# Side-chain replacements in a minibinder for a DUF3842 family protein

The site on this DUF3842 family protein from Caldicellulosiruptor poses a problem of mixed chemistry. Its helices present aliphatic and aromatic side chains that a partner can shield from water, while hydroxyl groups, a carboxylate and loop backbone lie close by. A binder has to cover the nonpolar surface while leaving the polar groups in water or giving them new partners.

Target sequence: MVIAVLDGQGAGIGREFIKRLKKEFEDKIKVVALGTNKVAMQNMLKNGADSGYCGEDEIVYFLTNFVPDAIVGPIGILTCGGINGEITAKIAYLVFSLDCKKYIIPLNLHGIFIPGTVNLSMKEIFSQIIEDIKETLKKEDEQKTLSSPSS

Starting minibinder, 88 residues: NARISRAIEETVQFFQNLSGSYADQGVTGEQVLGMMALAKQALLEKVEEKVPEAERARFRAEIRSRFKGLEKDFRKIDAEEQRRRAAQ

Folding the sequences together gives this model.
Amino acid sequence: MVIAVLDGQGAGIGREFIKRLKKEFEDKIKVVALGTNKVAMQNMLKNGADSGYCGEDEIVYFLTNFVPDAIVGPIGILTCGGINGEITAKIAYLVFSLDCKKYIIPLNLHGIFIPGTVNLSMKEIFSQIIEDIKETLKKEDEQKTLSSPSS
Amino acid sequence: NARISRAIEETVQFFQNLSGSYADQGVTGEQVLGMMALAKQALLEKVEEKVPEAERARFRAEIRSRFKGLEKDFRKIDAEEQRRRAAQ
Repeated sequence: MVIAVLDGQGAGIGREFIKRLKKEFEDKIKVVALGTNKVAMQNMLKNGADSGYCGEDEIVYFLTNFVPDAIVGPIGILTCGGINGEITAKIAYLVFSLDCKKYIIPLNLHGIFIPGTVNLSMKEIFSQIIEDIKETLKKEDEQKTLSSPSS
Repeated sequence: NARISRAIEETVQFFQNLSGSYADQGVTGEQVLGMMALAKQALLEKVEEKVPEAERARFRAEIRSRFKGLEKDFRKIDAEEQRRRAAQ
């Protein structure tokens, strides 16, 4: 299973998600870092991504030649000018057009929670994504074994 | 055709969910409408690429109809949200 993580700026969300993803799955999942800039890509690599691409040309190259099983990123990846202007129309268009699962991480959950619980809300979002990935891997393992049902 | 129908339904569901939460996520109404325009364009181009010619007009009409409904419903939600904020 190949998961592409797309982020910009310093990849704060992307690198934290990759840490959690690698802690849970280790080598069962390949993680590709898609940074809108070199710093974002490097931070994601430092936090466990297996390979990386940076900048529009490299991101477009990866997404058009290799279809990941999922794309993960903050909601800003869906809009031209998102992530402080770093998301281009071409990148946002590819995210919508690719035939793979998209895990979109919301921003501004701060305003919903008391300050002491904000990090728990983000942890809950990561946990939900990780649980969905676990179910996907479980279904793949069941299909691979081709065993008869016990009933 | 089952893949394109699923893609349409999943995209519509995403925007219905986003319409209920966009303000809390720091996303403007204009940004939501911009996202809808990009997604609509991507689906229409997928129809041209993957759907047999005989069925393309049906899927185009479905996509255009679904997005017209999404936009109408979202503008109503966004107007109501603006009134709620103004009352505070």

At the start, helix 1 of the binder sets F14, F15 and Q25 against target L78, F96 and P106, respectively. From helix 2, binder M35, L38, A39 and A42 gather around target F96. Binder Q41 and E45 meet target Y93, and binder K46 hydrogen-bonds to the backbone of target S97.

All structures and outcomes here are computational predictions, untested by experiment. Each step makes one replacement in the reference, the best design so far.

## Step 1: Q41H

Q41H, in helix 2, is predicted to be tolerated, with binding about unchanged. Histidine lies against target Y93 as glutamine does. Binder K46 gains a contact with target S97, while binder E45 loses its hydrogen bond to Y93, changes that may offset each other. The starting design remains the reference.

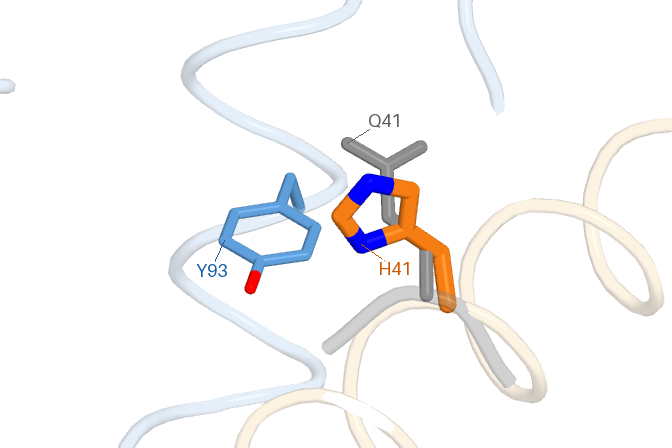
Q41H beside target Y93, with the old side chain in gray, the new one in orange and the target residue in blue. In every panel, a dashed line is a polar contact in that particular model; the text goes by what most predictions agree on, which may be fewer bonds.

## Step 2: A39I

With A39I, predicted binding is reduced. The alanine methyl on helix 2 touches target F96, whereas the isoleucine variant cannot be placed reliably on the target. A branched side chain probably needs more room than this close approach allows.

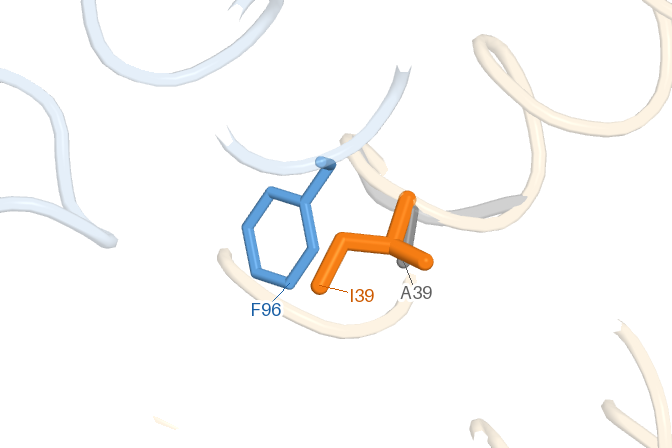
A39I overlaid on the reference pose, with target F96.

## Step 3: A42F

A42F is predicted to be damaging. In the reference, this helix 2 alanine nestles among target Y93, F96 and S97; with phenylalanine, the binding geometry is uncertain. Aromatic neighbors can suit another ring, but this space seems too small for one.

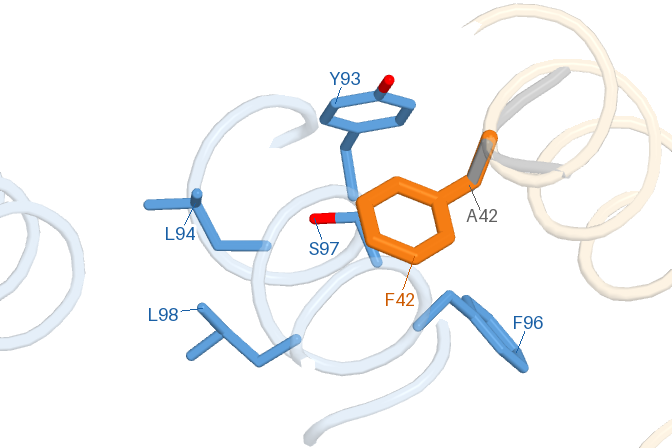
A42F superimposed on the reference pose, near target Y93, F96 and S97.

## Step 4: L18N

Predicted affinity falls with L18N. The helix 1 leucine only grazes target I75, yet the asparagine variant has no dependable docking arrangement. So light a contact hardly explains the result, and leucine may also support the binder's own helix, which asparagine is less inclined to form.

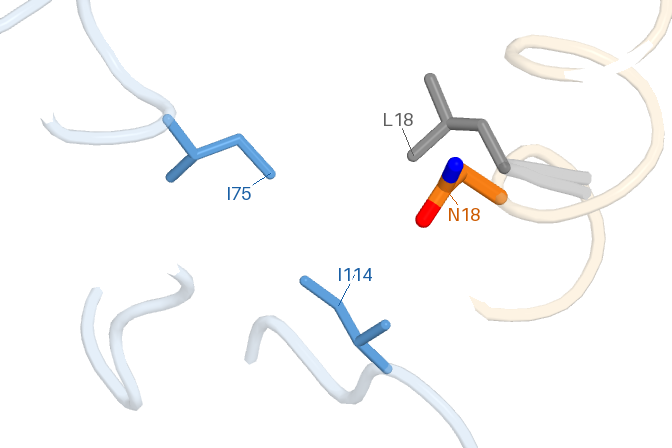
L18N with target I75 and I114.

## Step 5: E49R

E49R is predicted to be advantageous. Neither glutamate nor arginine keeps a persistent target contact from this helix 2 position, so the effect appears indirect. Binder K50 gains a salt bridge with target D99, and binder Q31 meets target T79. The hydrogen bonds from binder E45 to target Y93 and from binder K46 to the backbone of target S97 are lost.

Reversing the charge may make this end of the helix a better neighbor for the acidic D99. E49R is carried forward in the new reference.

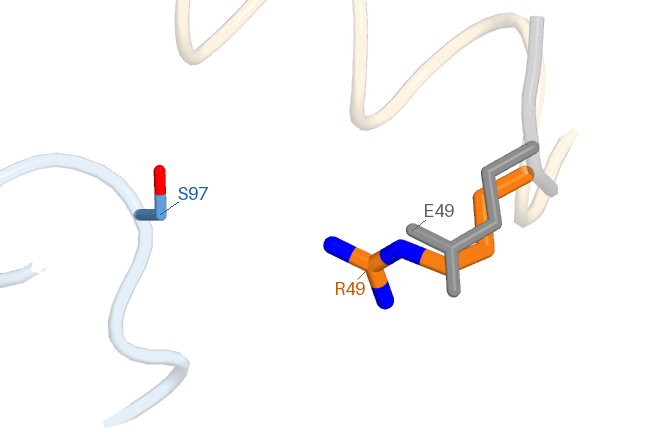
E49R with target S97.

## Step 6: F14I

The F14I variant is expected to be a weaker binder. Phenylalanine on helix 1 rests against target L78, which the shorter isoleucine scarcely reaches. Binder E45 recovers its hydrogen bond to target Y93, but binder Q31 loses target T79. The thinner nonpolar contact plausibly outweighs the recovered bond.

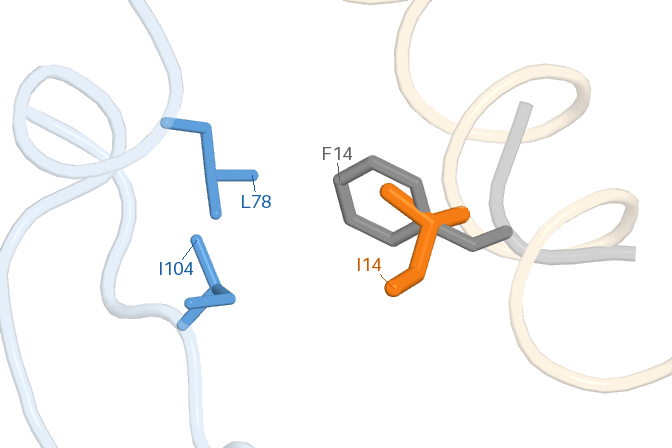
F14I near target L78 and I104.

## Step 7: A39Y

The predicted effect of A39Y is strongly negative. Alanine's contact with target F96 gives way to a complex with no well-defined arrangement. As with isoleucine, the likely difficulty is bulk, here a rigid ring that could hold helix 2 away from the target.

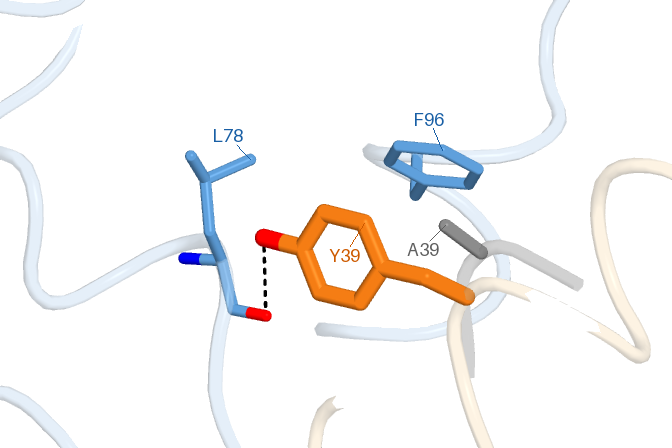
A39Y with target L78 and F96.

## Step 8: Q25N

Q25N reduces predicted binding. Glutamine on helix 1 leans on P106 in a target loop, while asparagine instead hydrogen-bonds to the backbone of target N108. A new hydrogen bond must displace one to water, so its net value may be too small to repay the lost contact with the proline ring.

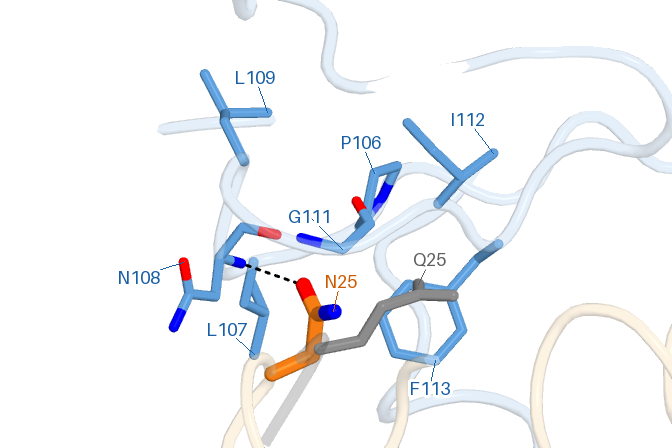
Q25N beside target P106, L107, N108 and neighboring residues.

## Step 9: A39P

Predicted affinity falls sharply with A39P. Where alanine meets target F96, the proline variant yields no trustworthy placement. Proline lacks the backbone NH needed for helical hydrogen bonding, so it probably distorts helix 2 in the middle of its binding face.

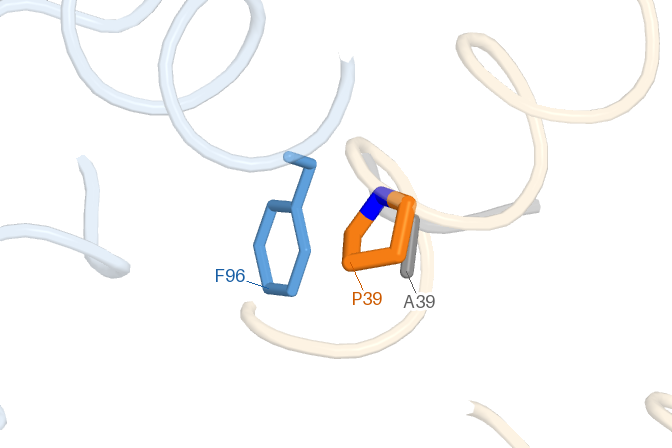
A39P laid onto the reference pose, with target F96.

## Step 10: M35Y

M35Y is predicted to be severely damaging. The helix 2 methionine spans target L78 and T79, but with tyrosine the binder's position is unresolved. A flexible, nonpolar chain can presumably follow this surface in a way that a flat ring with a hydroxyl cannot.

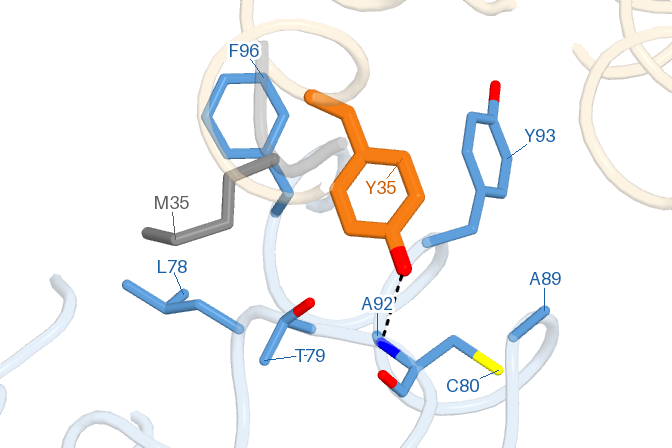
M35Y among target residues including L78, T79, Y93 and F96.

## Step 11: L38F

With L38F, predicted binding is greatly reduced. Leucine on helix 2 sits against target F96, and the phenylalanine variant has no reliable bound geometry. Both side chains are hydrophobic, which points to size or shape as the problem.

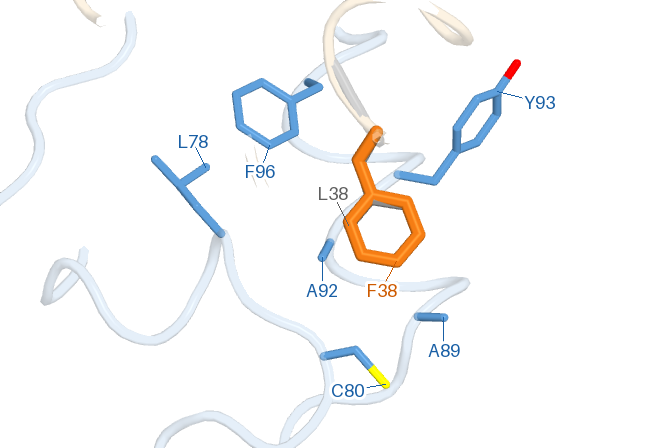
L38F overlaid on the reference pose, near target L78, A92, Y93 and F96.

## Step 12: F14M

F14M has a negative predicted effect. Methionine keeps the contact with target L78 and also reaches target F96, while binder Q31 loses target T79. Touching an extra residue need not mean a better fit. Together with F14I, this suggests that the broad, rigid phenylalanine ring serves this position better than an aliphatic chain.

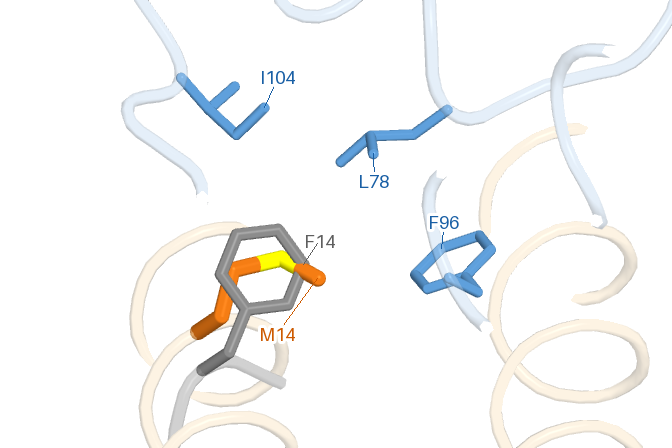
F14M with target L78, F96 and I104.

## Step 13: A42F

A42F, now made in the reference carrying E49R, is expected to give a much weaker binder. Alanine still contacts target Y93, F96 and S97, and the variant again lacks a credible docking arrangement. A loss in both backgrounds supports a local shortage of space.

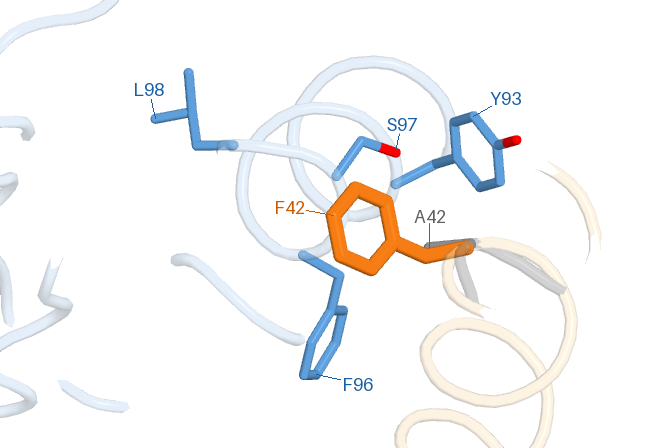
A42F placed on the reference pose, with target Y93, F96, S97 and L98.

## Step 14: M35H

Predicted affinity falls steeply with M35H. Methionine covers target L78 and T79, whereas the histidine variant is too uncertainly placed for contacts to be assigned. Histidine is smaller than tyrosine, so their shared rigidity and polarity may matter more than volume alone.

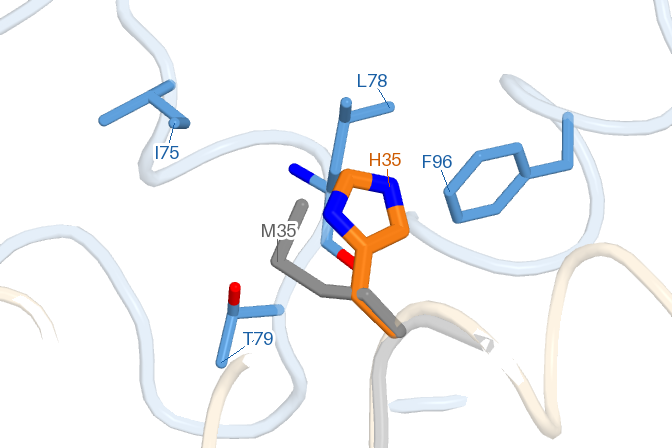
M35H superimposed on the reference pose, with target I75, L78, T79 and F96.

## Step 15: A39M

A39M is predicted to be highly damaging. No clear binding mode emerges once methionine replaces the methyl that faces target F96. Even a flexible side chain fares poorly, strengthening the inference that there is little room beyond alanine.

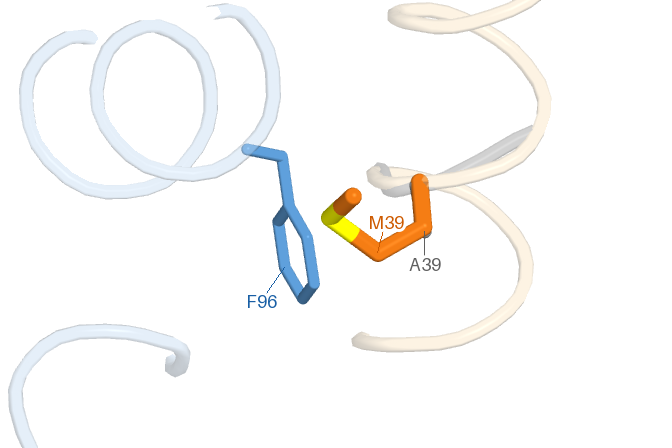
A39M laid over the reference pose, beside target F96.

## Step 16: L38V

The predicted effect of L38V is large and negative. Leucine reaches target F96, but the valine variant's placement is in doubt. Valine is shorter and branches next to the backbone, so it may both leave a gap and weaken the helix.

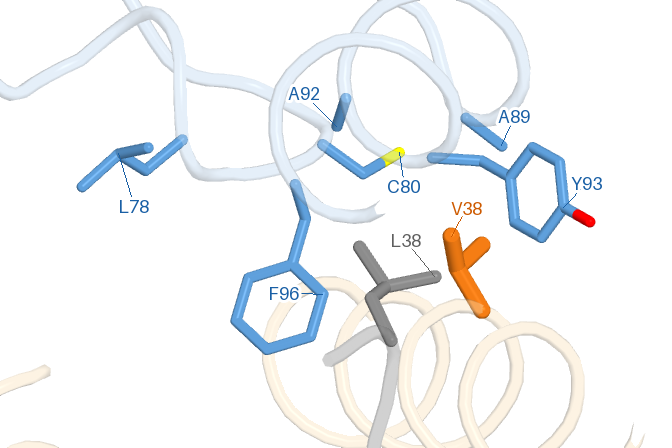
L38V with target residues including L78, A92, Y93 and F96.

## Step 17: L38E

The L38E variant is expected to be a far weaker binder. Leucine's nonpolar contact with target F96 is exchanged for a poorly determined complex. Burying a carboxylate here would probably strip away its water without supplying a compensating charge.

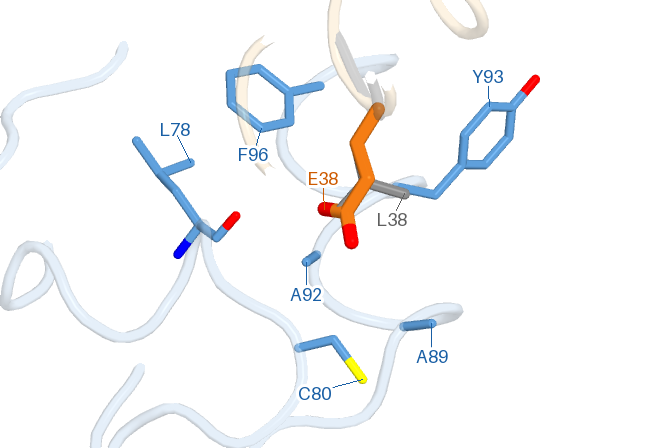
L38E overlaid on the reference pose, near target L78, A92, Y93 and F96.

## Step 18: E45D

With E45D, predicted binding is improved. In the reference, the helix 2 glutamate only brushes target Y93, whereas aspartate forms a hydrogen bond with it. Binder M35 also regains contact with target F96. The charge is the same, so the shorter side chain likely presents its carboxylate at a better distance, with less flexibility to give up. E45D joins E49R in the reference.

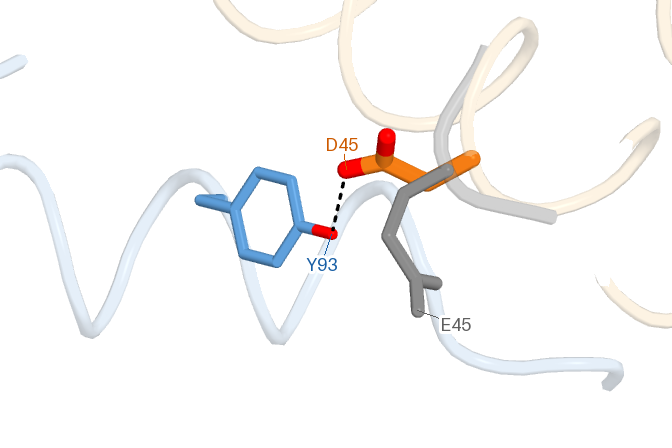
E45D beside target Y93.

## Step 19: V27L

Predicted affinity rises with V27L. Both valine and leucine contact target I75 from a binder loop, and binder M35 loses its contact with target F96. These contacts do not by themselves explain the gain, though leucine's longer reach may give a closer fit to I75. V27L is kept.

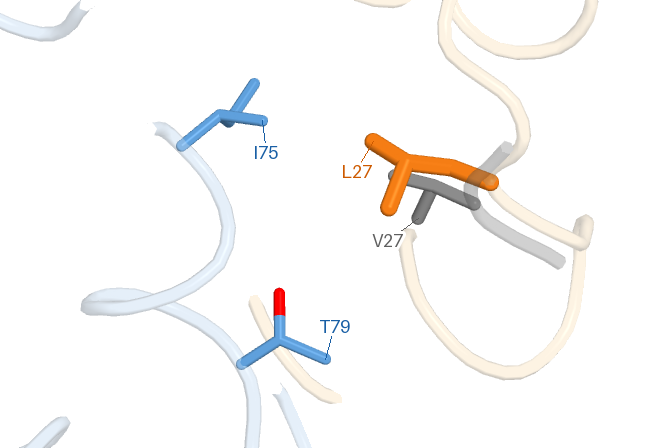
V27L with target I75 and T79.

## The resulting design

The best design overall is V27L+E45D+E49R. It is expected to be a much stronger binder than the start, and its interface is predicted with confidence.

Final sequence: NARISRAIEETVQFFQNLSGSYADQGLTGEQVLGMMALAKQALLDKVERKVPEAERARFRAEIRSRFKGLEKDFRKIDAEEQRRRAAQ

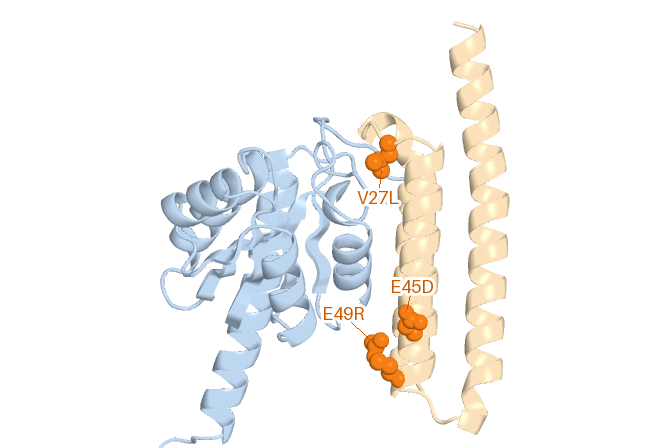
The final complex, with the target in pale blue, the binder in pale orange and the side chains changed by V27L+E45D+E49R as orange spheres.

## What this target wants from a binder

The predictions favor a closely fitted nonpolar center around target F96, supplied by binder F15, L38, A39 and A42. Alanine is preferred at 39 and 42 over every alternative tried. Position 38 favors leucine over a larger, a smaller or a charged side chain. Next to this center, target L78 is best served by an aromatic ring at binder position 14 and flexible methionine at 35. Target I75 favors leucines at binder positions 18 and 27, and target P106 favors glutamine over asparagine at 25.

At the polar edge, the predictions favor a short acid at binder position 45 to hydrogen-bond with target Y93, while position 41 accepts glutamine or histidine. Positive charge suits the region near target D99: binder K46 and K50 both form salt bridges with it in the final design, and arginine is preferred to glutamate at 49 despite making no lasting contact.

The modelled results argue against added bulk at 39 or 42, proline at 39, polar rings at 35, and polar or charged replacements for the leucines at 18 and 38.